# Changing a minibinder against a lactose-specific EIIA protein

The starting design is a helical minibinder of 76 residues, set against the PTS system lactose-specific EIIA component from Erysipelotrichaceae. Every structure and every shift in binding described here is computed, not measured.

Target sequence: MLAFSMIAYSGEAADYYMQALHARNENNNSKIEELLKKGDESLHKAHTQQMDLIVKEANADDVPYSLVMVHAQDHLMNAIIIKNLVVELLHVYEYVDKTNHHD

Starting binder: SEEERRLFEARQRIYLVFNALRYAAESDDPDYIARVAMKAYSRLLNSDDEVVSAMARRELPVLEALYNRVIERRNQ

In silico complex, binder last:
Amino acid sequence: MLAFSMIAYSGEAADYYMQALHARNENNNSKIEELLKKGDESLHKAHTQQMDLIVKEANADDVPYSLVMVHAQDHLMNAIIIKNLVVELLHVYEYVDKTNHHD
Amino acid sequence: SEEERRLFEARQRIYLVFNALRYAAESDDPDYIARVAMKAYSRLLNSDDEVVSAMARRELPVLEALYNRVIERRNQ
């Protein structure tokens, strides 16, 4: 159950971040900000579940390591990478907008 | 095999720590996350299971690089 929640929240976050990047093509800054915020909320939920695992490891509690849990952590890492790339791409587009006065 | 299973689990325990450190600076409390992650890694280094402790020693340079990045970003 924990692994599937991490996968779901991570996927949701990645989708929101990609939607924010696509909303840039519509020059809708309020939509971009809203989508980034939703992505951050979903990412926080996924990370909170990862935090539970690292706390258990630090306290010598059993952590159920499985292929599904490894997959879930990979999904979280992918969502964070996508966030970082989307943020940087939005900065590039902002620079381009300033030099072109429109678009 | 039992050896392969122990090796897999040791790698996953280390990976969990590395992943936590990679994204600590993006969290609400990077200092707390880093401290918990370092406590977890210290436990791995001191494990009675030689597969775990040997792997943790081998991966120490990666741990140190990740931790230093967290400290660098916190201080800026």
């Amino acid at each position: 159950m924990l692994a599937f929640s991490m996968i779901a929240y991570s996927g949701e976050a990645a989708d929101y971040y990609m939607q924010a990047l696509h909303a840039r093509n519509e020059n809708n800054n309020s939509k971009i900000e809203e989508l980034l915020k939703k992505g951050d909320e979903s990412l926080h939920k996924a990370h909170t579940q990862q935090m539970d695992l690292i706390v258990k490891e630090a306290n010598a509690d059993d952590v159920p390591y499985s292929l599904v849990m490894v997959h879930a952590q990979d999904h979280l890492m992918n969502a964070i990478i996508i966030k970082n790339l989307v943020v940087e791409l939005l900065h590039v587009y902002e620079y381009v907008d300033k030099t072109n006065h429109h678009d | 095999s039992e050896e392969e299973r122990r090796l897999f689990e040791a790698r996953q325990r280390i990976y969990l720590v590395f992943n936590a450190l990679r994204y600590a600076a993006e969290s609400d409390d990077p200092d707390y996350i880093a401290r918990v992650a370092m406590k977890a890694y210290s436990r791995l280094l001191n494990s009675d299971d030689e597969v775990v402790s040997a792997m943790a020693r081998r991966e120490l340079p990666v741990l140190e690089a990740l931790y230093n990045r967290v400290i660098e970003r916190r201080n800026q």

Two binder helices form the interface. On helix 1, F8, Q12, Y15 and L16 lie along a surface that includes target L53, I54, Y65, L67, V70 and M77, while R13 forms a salt bridge with target E57. On helix 2, Y32, I33, V36 and A40 cover target M51, I54, V55 and A58.

Each step alters the template, meaning the best design so far, and is compared with it. All changes are to binder residues.

## Step 1: A40V

Problem: A40, on helix 2, rests against target I54, E57 and A58. Is A40V predicted to weaken or strengthen binding?

Solution: Neither; predicted binding holds about steady, and the template stays. Valine touches the same three residues. Nearby contacts shuffle, but this pose seems to accommodate two extra methyl groups without profiting from them.

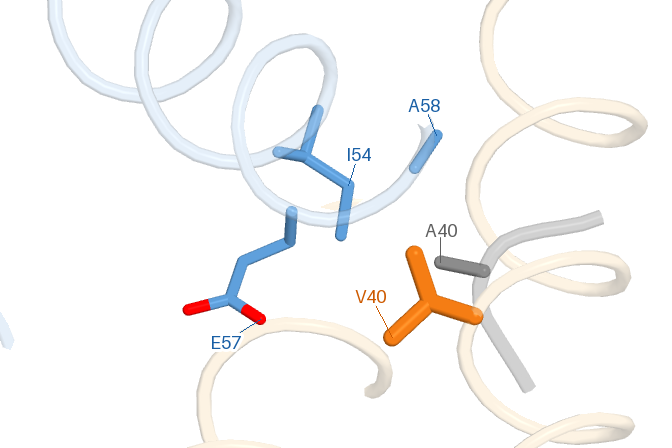
A40V beside target I54, E57 and A58, with the old side chain gray, the new one orange and the target's residues blue. In every panel, a dashed line is a polar contact in that particular model; a bond that most other predictions lack is treated as absent in the text.

## Step 2: K39L

Problem: K39, on helix 2, leans on target A58 and hydrogen-bonds to target N59. Classify predicted binding after K39L as increased, decreased or unchanged.

Solution: Decreased, so the change is dropped. The variant has no reliable modelled position on the target. Leucine's side chain cannot donate a hydrogen bond, which may explain the loss.

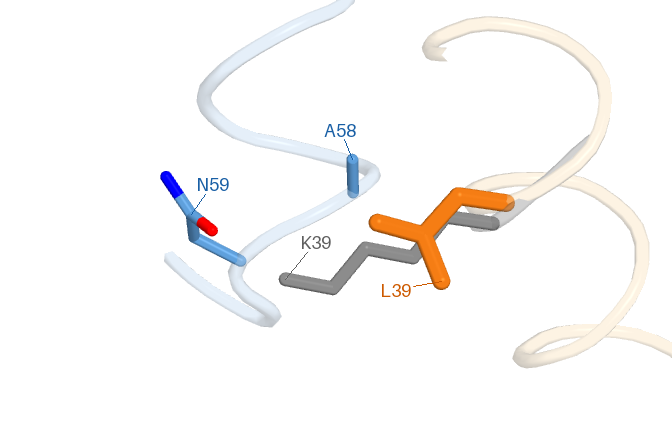
K39L with target A58 and N59.

## Step 3: F8W and V17R

Problem: On helix 1, F8 contacts target L67 and V70, and V17 contacts target I54. Do F8W and V17R together disrupt the modelled association?

Solution: Yes, it is predicted to suffer, and neither change is kept. The binder's placement becomes uncertain. A larger ring might crowd its site, or a charge might sit poorly beside target I54; the pair cannot separate these possibilities.

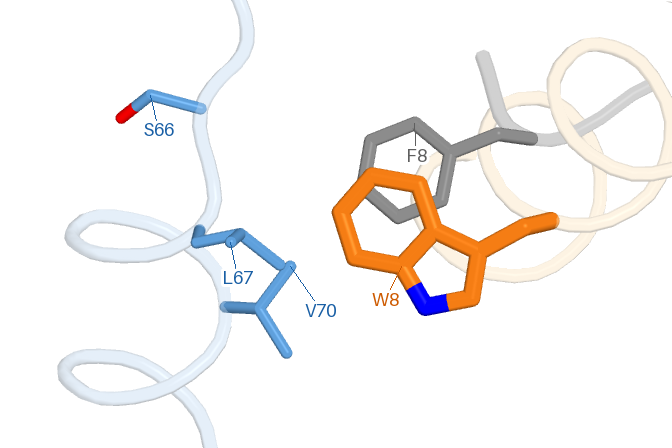
F8W with target S66, L67 and V70.

## Step 4: I33A

Problem: I33, on helix 2, presses against target M51. Does I33A weaken or strengthen predicted binding?

Solution: It strengthens predicted binding greatly, and this design becomes the template. Alanine still touches target M51. Binder Q12 gains a hydrogen bond to the target S66 backbone, and binder L16 and Y23 reach target Y65 and Q50, respectively, though F8 leaves target V70. Removing bulk plausibly lets the whole binder settle into a better fit.

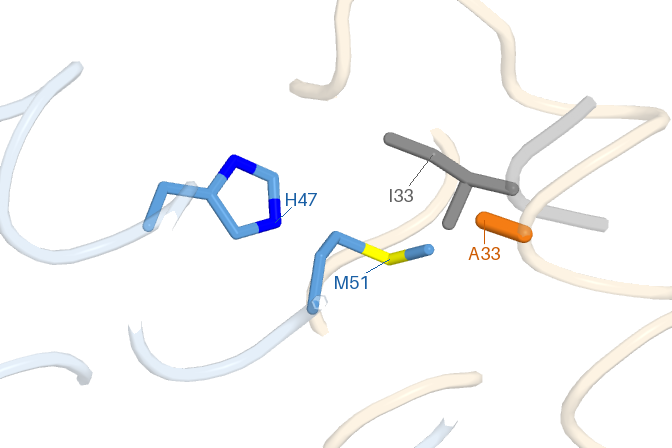
I33A with target H47 and M51.

## Step 5: V36L

Problem: V36, on helix 2, sits against target I54 and V55. Is predicted binding increased, decreased or unchanged by V36L?

Solution: Sharply decreased; the template keeps valine. Leucine holds only target V55, binder Y32 loses target M51, and two hydrogen bonds from helix 1 to the target backbone disappear. The longer side chain probably shifts the binder out of its fit.

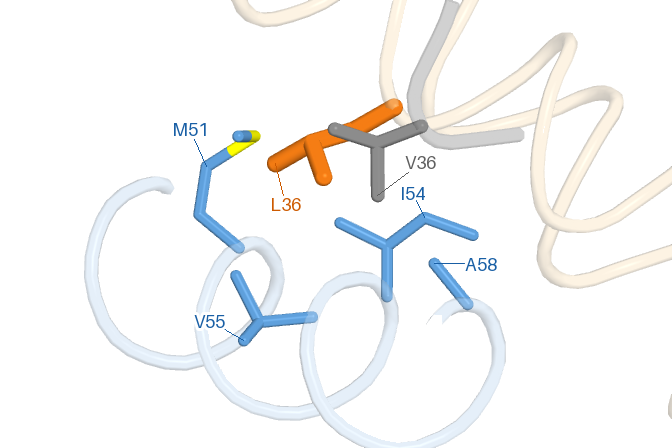
V36L with target M51, I54, V55 and A58.

## Step 6: S27M

Problem: S27, in the loop between helices 1 and 2, only grazes target H47. Does S27M disrupt the predicted association?

Solution: Yes, severely in the model, and it is discarded. Methionine reaches target H47 and M51, but binder Q12, R22 and Y23 each lose a contact. The local gain appears to come at the expense of helix 1.

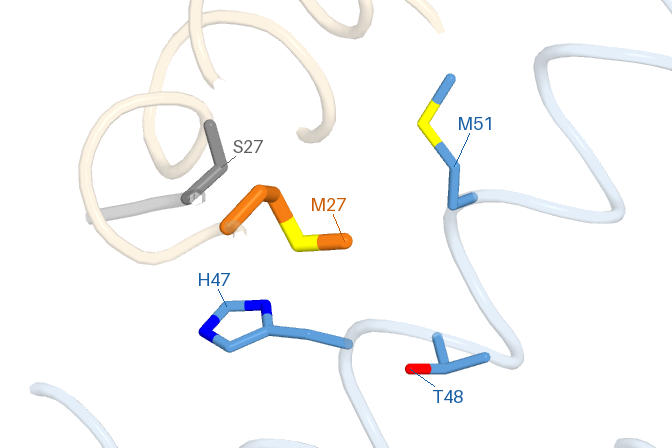
S27M with target H47, T48 and M51.

## Step 7: A40V with A33 in place

Problem: A40 still touches target I54, E57 and A58, but the template now carries I33A. Is A40V expected to weaken or strengthen binding here?

Solution: It weakens predicted binding considerably, and alanine stays. Valine loses target I54, while binder F8, Q12 and L16 lose contacts along target Y65 to L67. The fit reached with A33 may leave less room at position 40, so a change tolerated in one design can be costly in another.

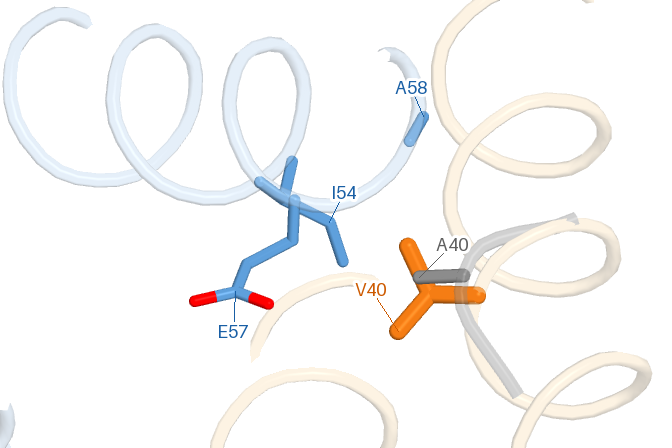
A40V with target I54, E57 and A58.

## Step 8: A33S

Problem: A33 lies against target M51. Classify the predicted effect of A33S on binding: increased, decreased or unchanged.

Solution: Predicted binding is greatly decreased, and A33 remains. Serine still meets target M51, but binder Y23 loses its contact with target Q50 and its hydrogen bond to the target Q73 backbone. Small size is apparently not enough: a hydroxyl likely suits methionine poorly, and serine favors helices less than alanine does.

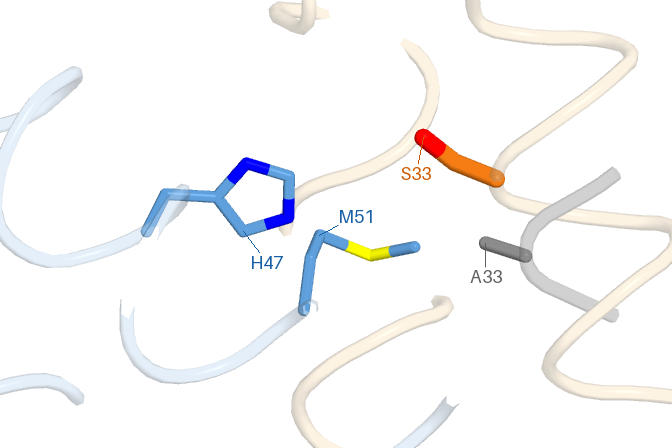
A33S with target H47 and M51.

## Step 9: A20G and D28A

Problem: A20, on helix 1, contacts target I54, and D28, in the loop, brushes target H44. Do A20G and D28A disrupt the modelled association?

Solution: Yes, it is predicted to weaken, and both are dropped. G20 scarcely reaches target Q50 and I54, while A28 still just brushes target H44. Binder V17 also loses target I54. Glycine may remove useful packing and loosen the helix, though D28A could share the blame.

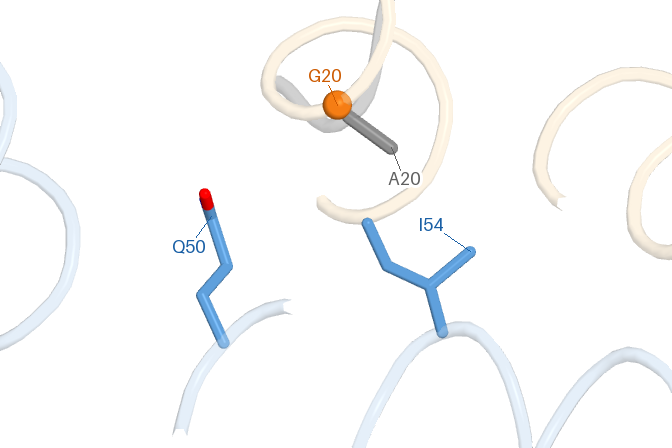
A20G with target Q50 and I54.

## Step 10: L16K

Problem: L16, on helix 1, nestles among target L53, I54 and Y65. Does L16K weaken or strengthen predicted binding?

Solution: It weakens predicted binding badly, so leucine stays. No dependable bound arrangement emerges. The likely cause is the cost of burying a charge among hydrophobic side chains.

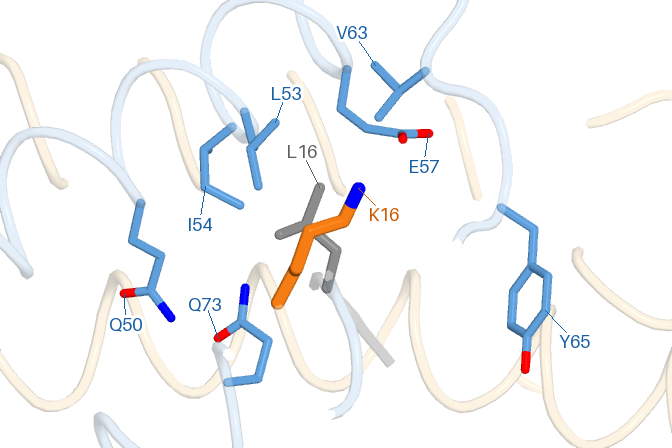
L16K with target residues including L53, I54, E57 and Y65.

## Step 11: A33V and A40V

Problem: A33 touches target M51, and A40 touches target I54, E57 and A58. With both A33V and A40V, is predicted binding increased, decreased or unchanged?

Solution: Strongly decreased, and the template stands. V33 keeps target M51, but V40 loses target I54, and the losses along target Y65 to L67 recur. A40V alone did similar harm in step 7, so this says little about A33V itself.

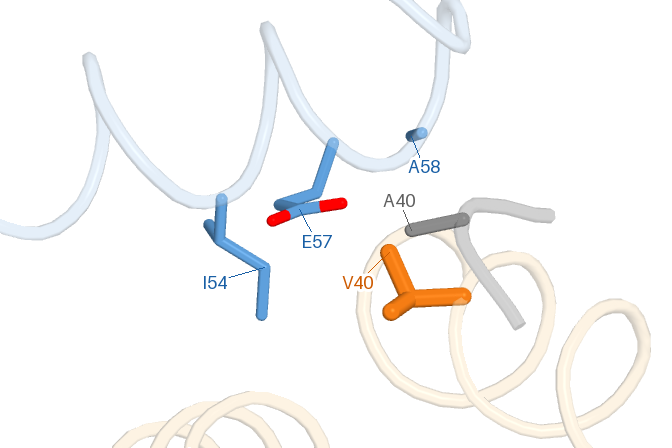
A40V with target I54, E57 and A58.

## Step 12: A40D

Problem: A40 faces target I54, E57 and A58 at close range. Does A40D disrupt the predicted association?

Solution: Yes, the predicted disruption is large, and the change is rejected. The model cannot place this variant with confidence. Aspartate would bring extra bulk and a negative charge next to target E57, probably causing both crowding and repulsion.

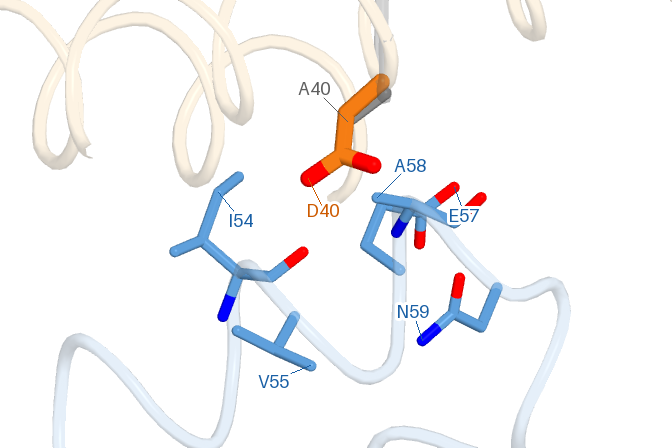
A40D, laid onto the earlier design's pose, with target I54, V55, E57, A58 and N59.

## Step 13: S27E and Y32M

Problem: S27 makes glancing contact with target H47, and Y32, on helix 2, lies on target M51. Are S27E and Y32M predicted to weaken or strengthen binding?

Solution: They weaken predicted binding substantially, and neither is kept. E27 hydrogen-bonds to target H47, but M32 finds no lasting partner. Binder R22 and Y23 lose contacts, as they did with S27M. Either a longer residue at 27 or the missing ring at 32 could be responsible.

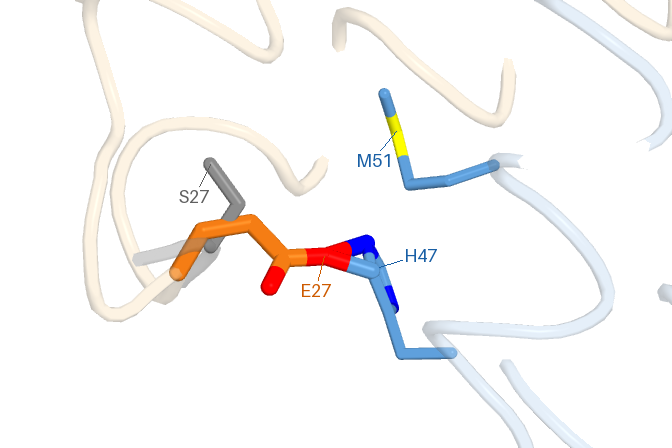
S27E with target H47 and M51.

## Step 14: Q12L and L63Y

Problem: Q12, on helix 1, contacts target Y65 and V70 and hydrogen-bonds to the target S66 backbone. Binder L63, on helix 3, has no consistent target contact. Classify predicted binding after Q12L and L63Y as increased, decreased or unchanged.

Solution: Increased, and both changes enter the template. L12 gives up the hydrogen bond but sits against target Y65, M69 and V70. Binder F8 gains target S66 and V70, while binder L16 loses target I54 and Y65. Y63 stays off the interface. Leucine's match to this hydrophobic patch is a plausible reason, but neither change is tested alone.

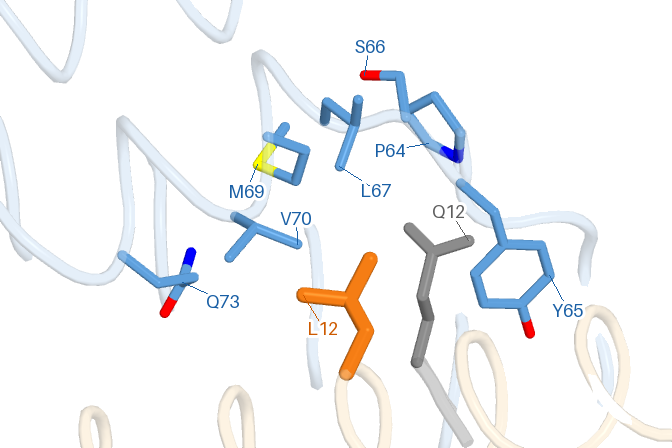
Q12L with target residues including Y65, S66, M69 and V70.

## Step 15: Y23T and Y32R

Problem: Y23, on helix 1, spans target L43, H47 and I80, and Y32 covers target M51. Do Y23T and Y32R disrupt the modelled association?

Solution: Yes, the predicted loss is large, and both tyrosines stay. T23 hydrogen-bonds to target Q50 but keeps only I80 of its former partners, while R32 still touches target M51. Binder F8 and L12 also lose contacts. Broad aromatic rings may cover these surfaces better, though the two effects cannot be separated.

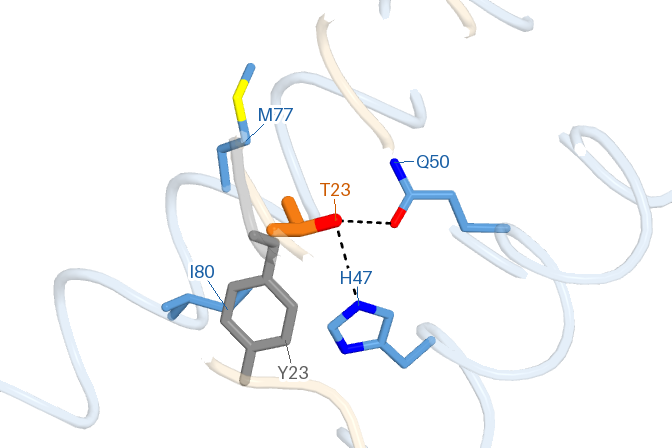
Y23T, with the old binder laid onto the new pose, beside target H47, Q50, M77 and I80.

## Step 16: A20V

Problem: A20 rests on target I54. Does A20V weaken or strengthen predicted binding?

Solution: It weakens predicted binding markedly and is dropped. Valine touches target Q50 as well as I54, yet binder F8 loses target V70, L12 loses target M69, and Y15 loses a hydrogen bond to the target Q73 backbone. The branched side chain may wedge helix 1 out of position.

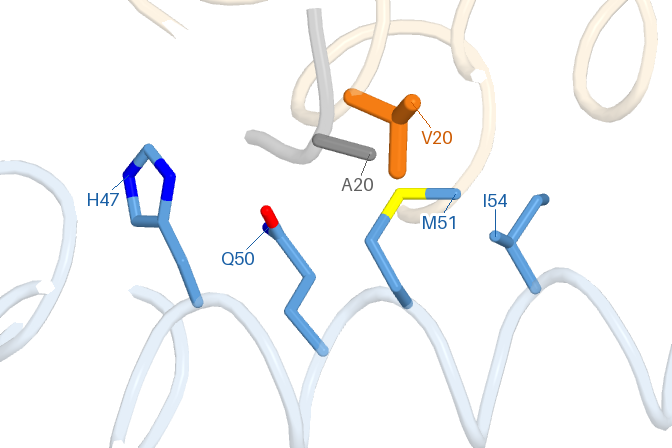
A20V with target H47, Q50, M51 and I54.

## Step 17: A20I and Y23K

Problem: A20 meets target I54, and Y23 meets target L43, H47 and I80. Is predicted binding increased, decreased or unchanged by A20I with Y23K?

Solution: Greatly decreased, and the template is retained. The binder has no trustworthy modelled placement. Crowding at position 20 would agree with step 16, but trading the ring at 23 for a charge may contribute too.

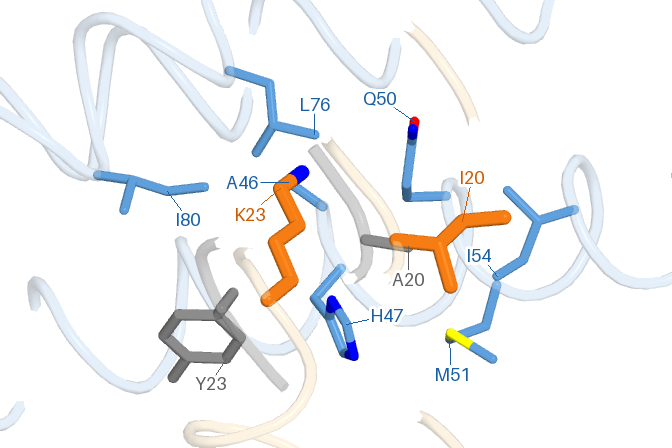
Y23K and A20I, laid onto the earlier design's pose, with target residues including H47, Q50, I54 and I80.

## The resulting design

The best design comes from step 14 and carries Q12L, I33A and L63Y. Its interface is modelled with confidence, and it is predicted to bind far better than the starting design.

Final binder: SEEERRLFEARLRIYLVFNALRYAAESDDPDYAARVAMKAYSRLLNSDDEVVSAMARRELPVYEALYNRVIERRNQ

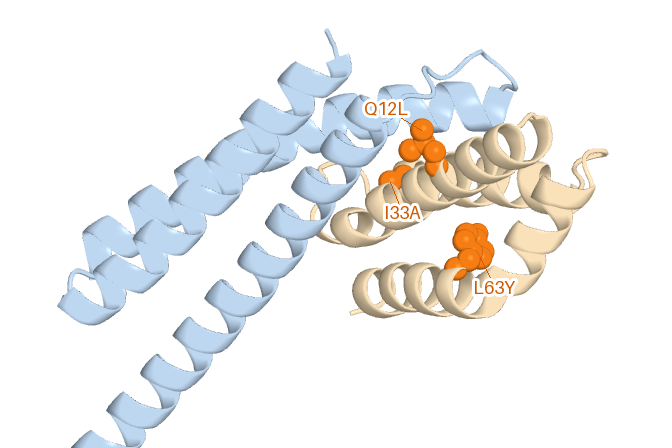
The whole final complex, with the target pale blue, the binder pale orange and the side chains that differ from the start as orange spheres.

## What this target wants

The predictions favor hydrophobic side chains along helix 1: F8 and L12 against target Y65, L67, M69 and V70, L16 against target L53, and the ring of Y23 against target L43, H47 and I80. Support for F8, L12 and Y23 comes from paired changes, so it is less certain.

Where the binder crosses target M51 to A58, they favor compact nonpolar residues: alanine at 20, 33 and 40, and valine at 36, with Y32 alongside. Polar links complete the modelled interface, joining binder R13 to target E57, K39 to target N59, and Y15 and N19 to target Q73 and D74. Of these four, only K39 is tested, and lysine fares better than leucine.

The predictions discourage charge at binder positions 16 and 40, serine at 33, added bulk at 20, 36 and 40, and a long side chain at 27. A new local contact counts for little if it unseats the rest of the binder.